The target is a DUF2249 domain-containing protein from Pseudomonadota.

Target sequence: MTERIIDARWLAPPEPMELTLAALEVLEPGGRLRLLIHREPHMLFSILEEWGYAYLTHANDDGSYDILIWHQGHPAPGSDQTLP

Starting nanobody, numbered sequentially along the chain: QLQLQESGPGLVKPSETLSLTCTVSGGSISRSRHYWGWIRQPPGKGLEWIGHILSRNYTNYNPSLENRVTISVDTSKNQFSLKLSSVTAADTAVYYCARIRIVDGAIDHRGQGTLVTVSS

Here is the predicted structure of the unmutated complex.
């Protein structure tokens, strides 16, 4: 299992969205993408659901978000390991 | 084979709205995970990205044009469109519609282009 991290905190739109979508195009079936972003990306969630991705969202103390994304139908993170 | 074809008036008066349609054949906008966009080339200049659309709720525009541009999609007709308001002579250009790869932003299909002249 591989995890790719995209740190998009403090980047202006549209960069956080387009970097994420580009990374998802090459995400391996068992792979995971972790997105760090400074605000909650509501439009991204709609796209993820439509395109068959699952995700988990964690709000950080500093007001940013940590979003873990993987292909729907694969084991959720934490089935074999602890999430942060 | 996927084809894109621009259509619309070739002459637009200053202060009016430039309106173009791109008709897509040989592929489906709604089932294709791509950006669909517009670019232009003014006489004697390089290509300029105008903007692109993923869905009716997700568009991105060139910041220099964003106050005047609207890109929309009609999936039932398999078309997407460009409206550029308040045109001046500086908007005279060959306009192209394009399919853009999400993975790297590269154009993989482009129309033949249509000249739009802004003139009295």
């Amino acid at each position: 299992m591989t995890e790719r991290i995209i740190d998009a905190r403090w980047l202006a739109p549209p960069e956080p969205m387009e970097l994420t979508l580009a990374a998802l195009e090459v995400l391996e079936p068992g792979g995971r993408l972790r997105l760090l972003i400074h605000r909650e990306p509501h439009m991204l969630f709609s796209i993820l659901e439509e395109w068959g991705y699952a995700y988990l969202t964690h709000a950080n103390d500093d007001g940013s978000y940590d979003i873990l994304i993987w292909h729907q139908g694969h084991p959720a993170p934490g089935s074999d390991q602890t999430l942060p | 084979q996927l084809q894109l074809q621009e259509s619309g008036p070739g002459l637009v008066k200053p202060s009016e709205t430039l309106s173009l349609t791109c008709t897509v054949s040989g592929g489906s906008i709604s089932r294709s995970r791509h950006y669909w966009g517009w670019i232009r080339q003014p006489p004697g200049k390089g290509l300029e990205w105008i903007g692109h659309i993923l869905s009716r709720n997700y568009t991105n525009y060139n910041p220099s044009l964003e106050n005047r541009v609207t890109i929309s999609v009609d999936t039932s007709k398999n078309q997407f469109s460009l409206k550029l308001s308040s045109v001046t002579a500086a908007d005279t250009a060959v306009y192209y519609c394009a399919r853009i790869r999400i993975v790297d932003g590269a154009i993989d299909h482009r129309g033949q282009g249509t000249l739009v002249t802004v003139s009295s």

Every structure and effect described here comes from computational prediction rather than measurement.

The first mutant combines R33L and Y35N in the binder's CDR1 and is predicted to diminish binding sharply. In the starting design, R33 lies against target W51 and hydrogen-bonds to its backbone, while Y35 touches target E18. Both replacements are shorter, and leucine has no side-chain donor. The mutant cannot be placed reliably on the target, and the effects of the two changes cannot be separated.

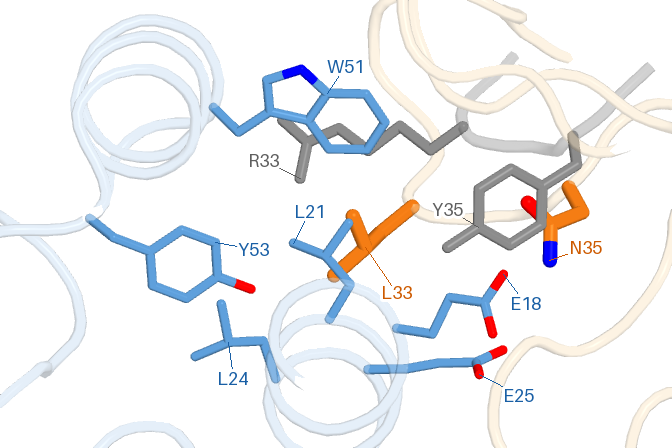
R33L and Y35N near target E18, L21, E25 and W51, with old side chains gray, new ones orange and target residues blue. Dashes in these pictures mark polar contacts in a single prediction; some don't hold up in repeat predictions, and the text doesn't count them.

Pairing R56T with Y58F in CDR2 is predicted to boost binding, and this mutant becomes the incumbent. R56 has no stable partner, whereas T56 meets target I47. F58 gives up the tyrosine's hydrogen bond to target E18 but extends its packing from target M17 to P14, E18 and M43. Nearby, binder N60 settles against E18 and binder N57 leaves M43. Better coverage of a largely nonpolar patch may explain the joint gain.

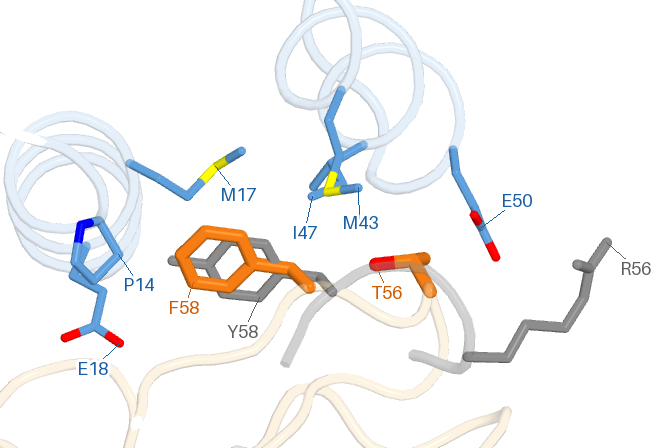
Y58F and R56T with target P14, M17, E18, M43 and I47.

For R33W, the predicted effect is strongly negative. No dependable binding mode emerges, suggesting that a rigid indole cannot reproduce the way arginine both lies along target W51 and reaches its backbone.

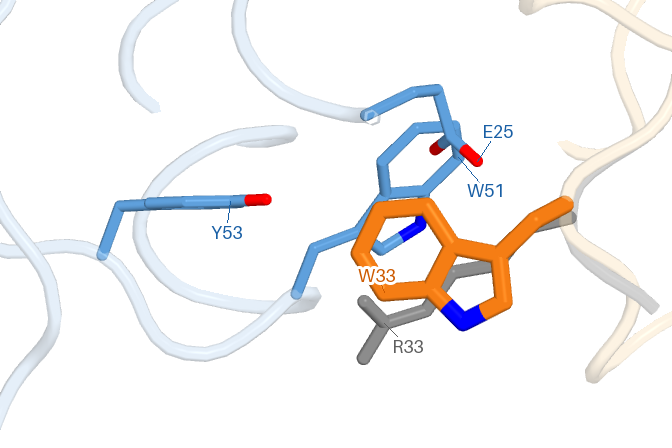
R33W overlaid on the earlier pose, beside target E25, W51 and Y53.

R33G together with N60S is predicted to be severely damaging. Glycine removes the side chain that engages target W51, and serine may be too short to replace N60, which touches target P14 and hydrogen-bonds to E18. Either loss could contribute, and the mutant's placement is uncertain.

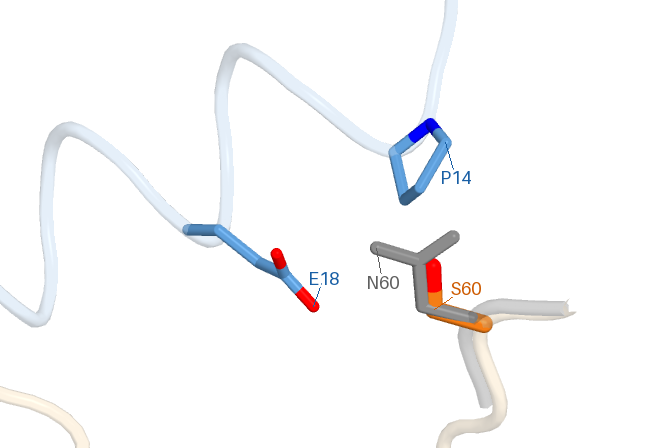
N60S overlaid on the earlier pose, beside target P14 and E18.

Y35F is predicted to be advantageous and joins the incumbent. The ring stays against target E18 and, in this model, also reaches target L21. Removing the hydroxyl plausibly suits a spot bordered by leucine and the aliphatic part of glutamate.

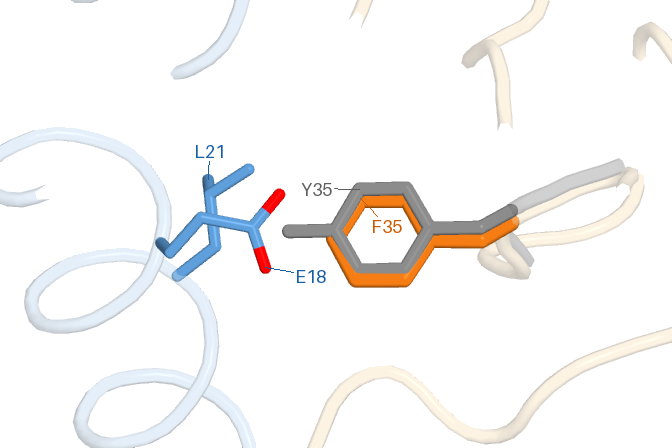
Y35F with target E18 and L21.

In CDR3, I102H is predicted to diminish binding greatly. I102 nestles among target L21, E25 and W51, while the histidine mutant has no well-defined fit. A flat, polar imidazole probably matches this mostly hydrophobic site poorly.

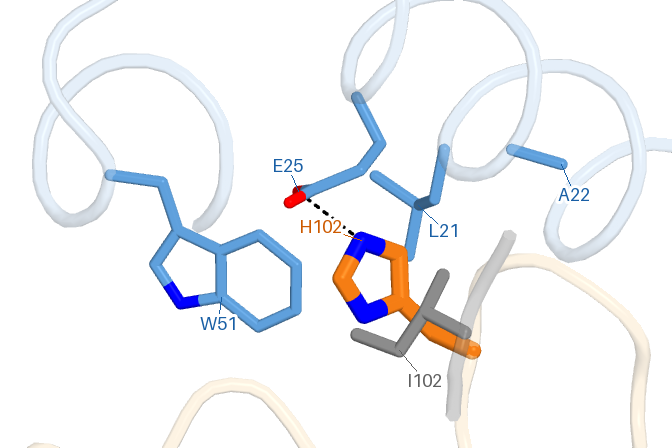
I102H with target L21, A22, E25 and W51.

Combining R33W and F35N has a strongly negative predicted effect. The changes remove the arginine bonded to target W51 and the ring against target E18 and L21, and no trustworthy complex results. Since R33W alone is already very damaging, this mutant says little about asparagine at binder position 35.

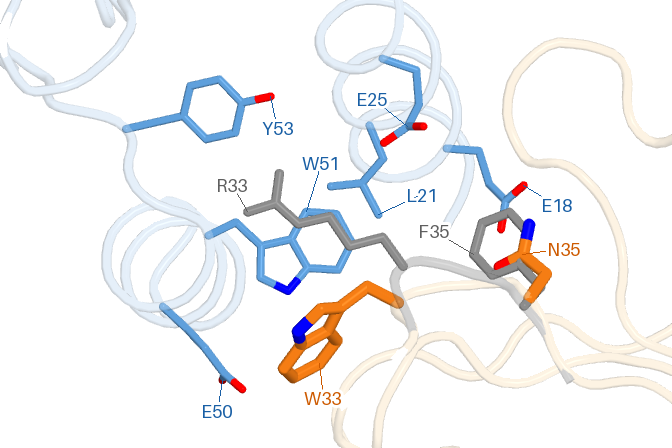
R33W and F35N overlaid on the earlier pose, near target E18, L21, E25 and W51.

F35I is predicted to be highly damaging. Its contacts cannot be assigned, but hydrophobicity alone appears insufficient here: a shorter, branched side chain may not span target E18 and L21 as the ring does.

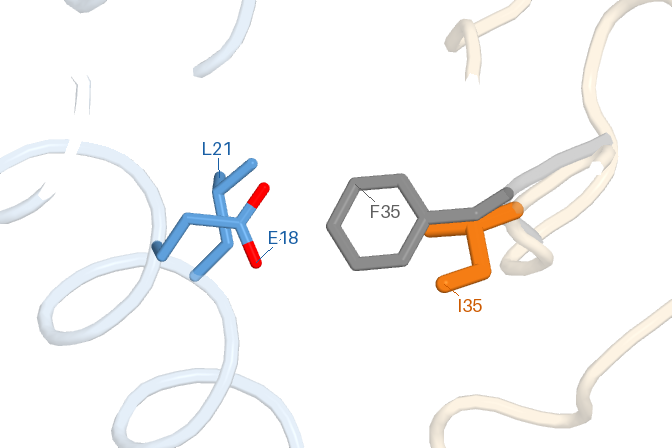
F35I overlaid on the earlier pose, beside target E18 and L21.

With N60L, predicted binding diminishes steeply. Leucine is close to asparagine in size but cannot supply its hydrogen bond to target E18. The loss of that polar partner is a likely cause, although the modelled complex is too uncertain to confirm it.

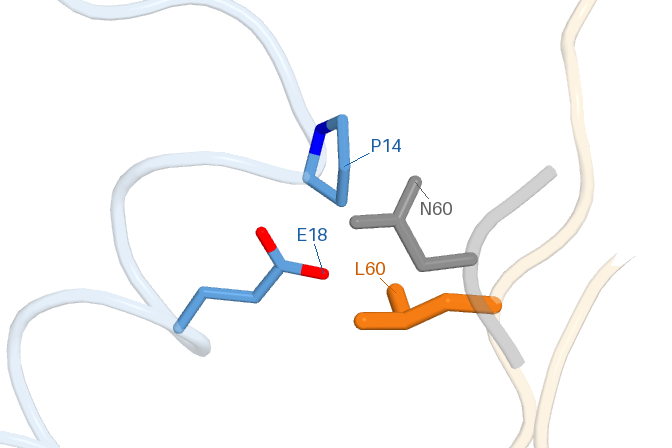
N60L with target P14 and E18.

The predicted effect of F35Q is negative and large. A flexible amide replaces the ring lying against target E18 and L21, and the binder finds no convincing orientation. Taken with the tyrosine and isoleucine results, this points to a need for an aromatic ring.

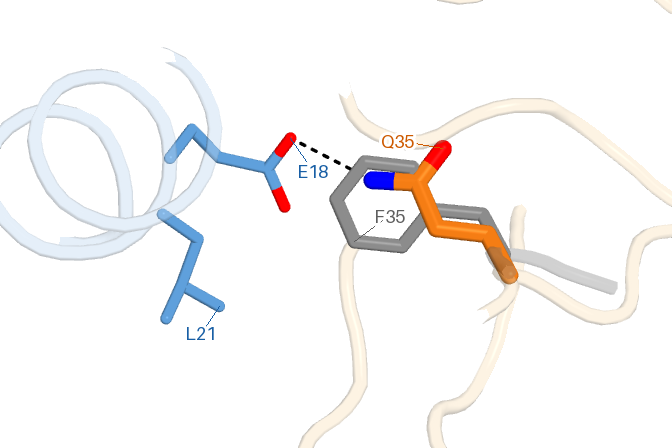
F35Q with target E18 and L21.

G105K, in CDR3, is predicted to boost binding and is carried forward in the incumbent. Glycine makes no persistent contact, whereas lysine lies against target E18 and forms a salt bridge with it. The gain probably comes from giving a countercharge to a carboxylate already held by binder H52 and N60.

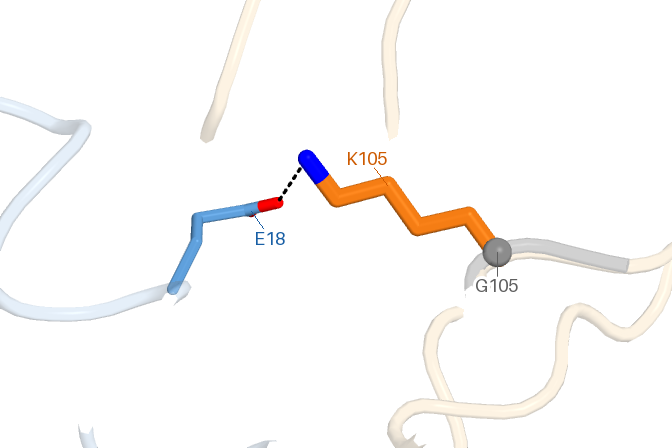
G105K with target E18.

R33D is predicted to be very damaging. Aspartate is short and negatively charged, so it is unlikely to replace arginine's packing on target W51 or its hydrogen bond to the backbone there. The model offers no reliable alternative contacts.

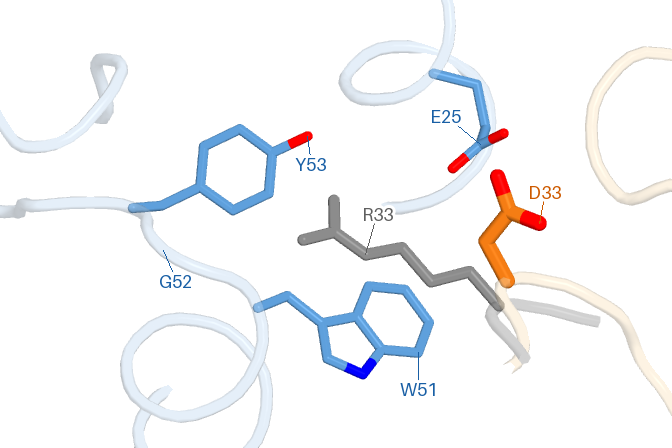
R33D overlaid on the earlier pose, near target E25, W51, G52 and Y53.

When R33L is paired with I102F, the predicted effect is strongly negative. Both original residues touch target W51, and the mutant's position on the target is unresolved. Leucine forfeits the hydrogen bond, and phenylalanine may crowd target L21 and E25, but neither change is tested alone.

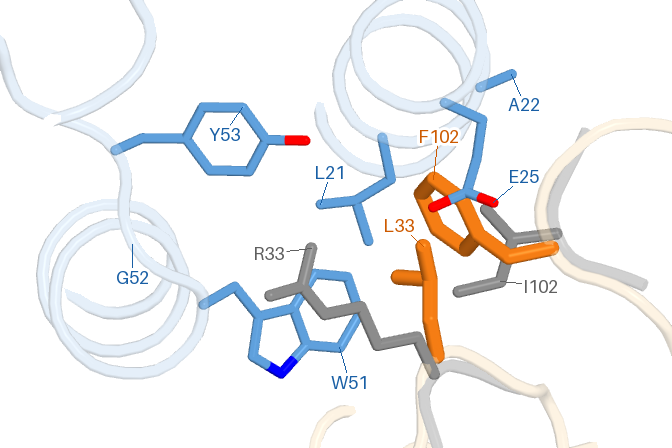
R33L and I102F overlaid on the earlier pose, near target L21, E25 and W51.

I102L is predicted to be tolerated, with essentially no change, and the incumbent keeps isoleucine. Leucine retains the contacts with target E25 and W51 but loses target L21. Binder F35, which no longer touches L21 in the incumbent's model, regains that contact. An aliphatic side chain of this size seems to serve with either branching pattern.

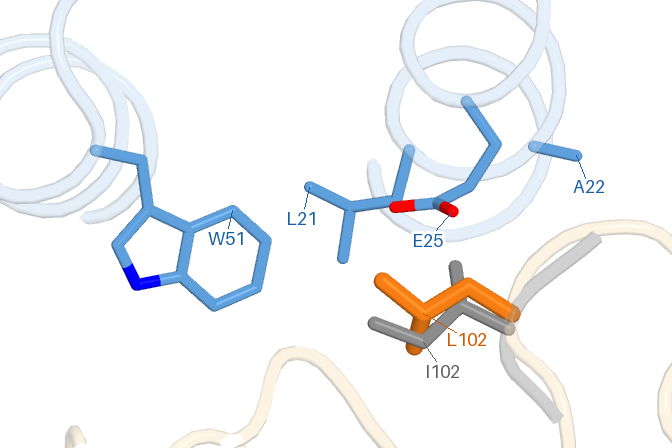
I102L with target L21, A22, E25 and W51.

In CDR2, H52N is predicted to diminish binding severely. Histidine hydrogen-bonds to target E18, while asparagine has no lasting contact with the target. Binder F35, F58 and N60 also stop packing against E18, which suggests that H52 helps hold the glutamate where its neighbours can reach it.

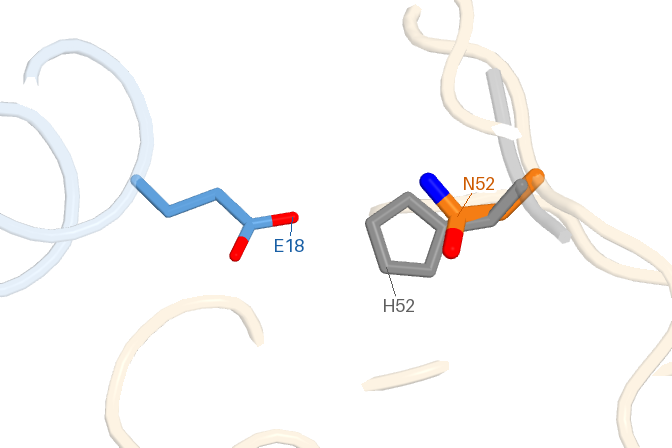
H52N with target E18.

N60Y has a negative predicted effect. Tyrosine still touches target P14 but loses both the packing and the hydrogen bond with target E18. Binder F58 also parts from P14, and binder V103 from target E25, so the larger ring may shift the binder. As with leucine, the result is consistent with a need for asparagine's bond to E18.

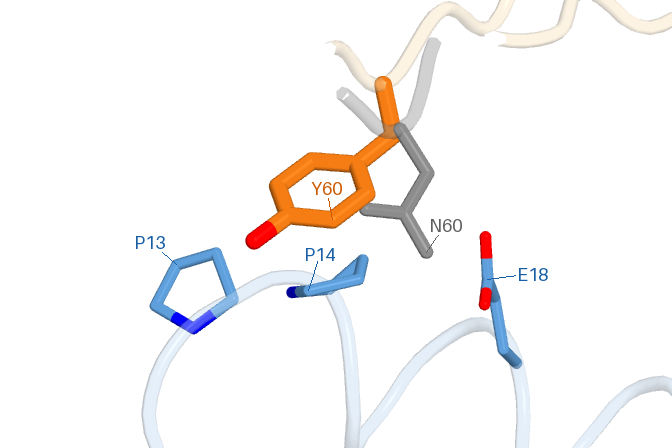
N60Y with target P13, P14 and E18.

T56R and K105G together restore two starting residues and are predicted to be damaging. The packing on target I47 and the salt bridge to target E18 both disappear, and renewed contact between binder N57 and target M43 apparently does not compensate. The result agrees with the earlier benefit of lysine but leaves the separate contribution of T56 unknown.

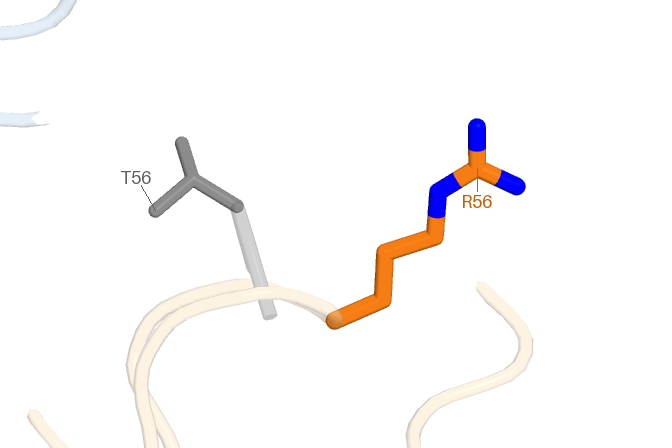
T56R, with the old binder overlaid on the new pose and no target residue close enough to draw.

The best design overall carries Y35F, R56T, Y58F and G105K. Together these changes are predicted to boost binding greatly over the start, and the interface is modelled with confidence.

Final sequence: QLQLQESGPGLVKPSETLSLTCTVSGGSISRSRHFWGWIRQPPGKGLEWIGHILSTNFTNYNPSLENRVTISVDTSKNQFSLKLSSVTAADTAVYYCARIRIVDKAIDHRGQGTLVTVSS

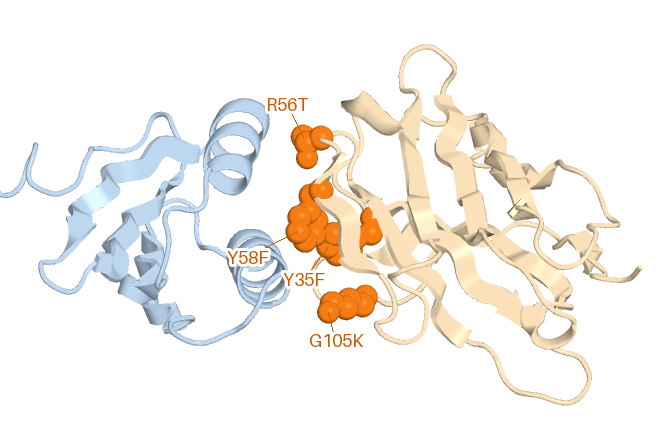
The whole final complex, with the target pale blue, the binder pale orange and the side chains that differ from the start as orange spheres.

The predictions favor a binder that surrounds target E18 and also grips target W51. Around E18, they favor hydrogen bonds from binder H52 and N60, a positive charge from K105, and aromatic packing from positions 35 and 58. Phenylalanine is preferred to tyrosine at 35, while F58 and T56, favored as a pair, cover target P14, M17, M43 and I47. At W51, the preference is for arginine at binder position 33, bonded to the target backbone, and isoleucine or leucine at 102. Binder L54 and V103 add contacts with target W51 and E25, respectively, although neither is varied. The changes to avoid, on these predictions, are tryptophan or aspartate at 33, nonaromatic residues at 35, histidine at 102, and replacements at 52 or 60 that give up a hydrogen bond to target E18.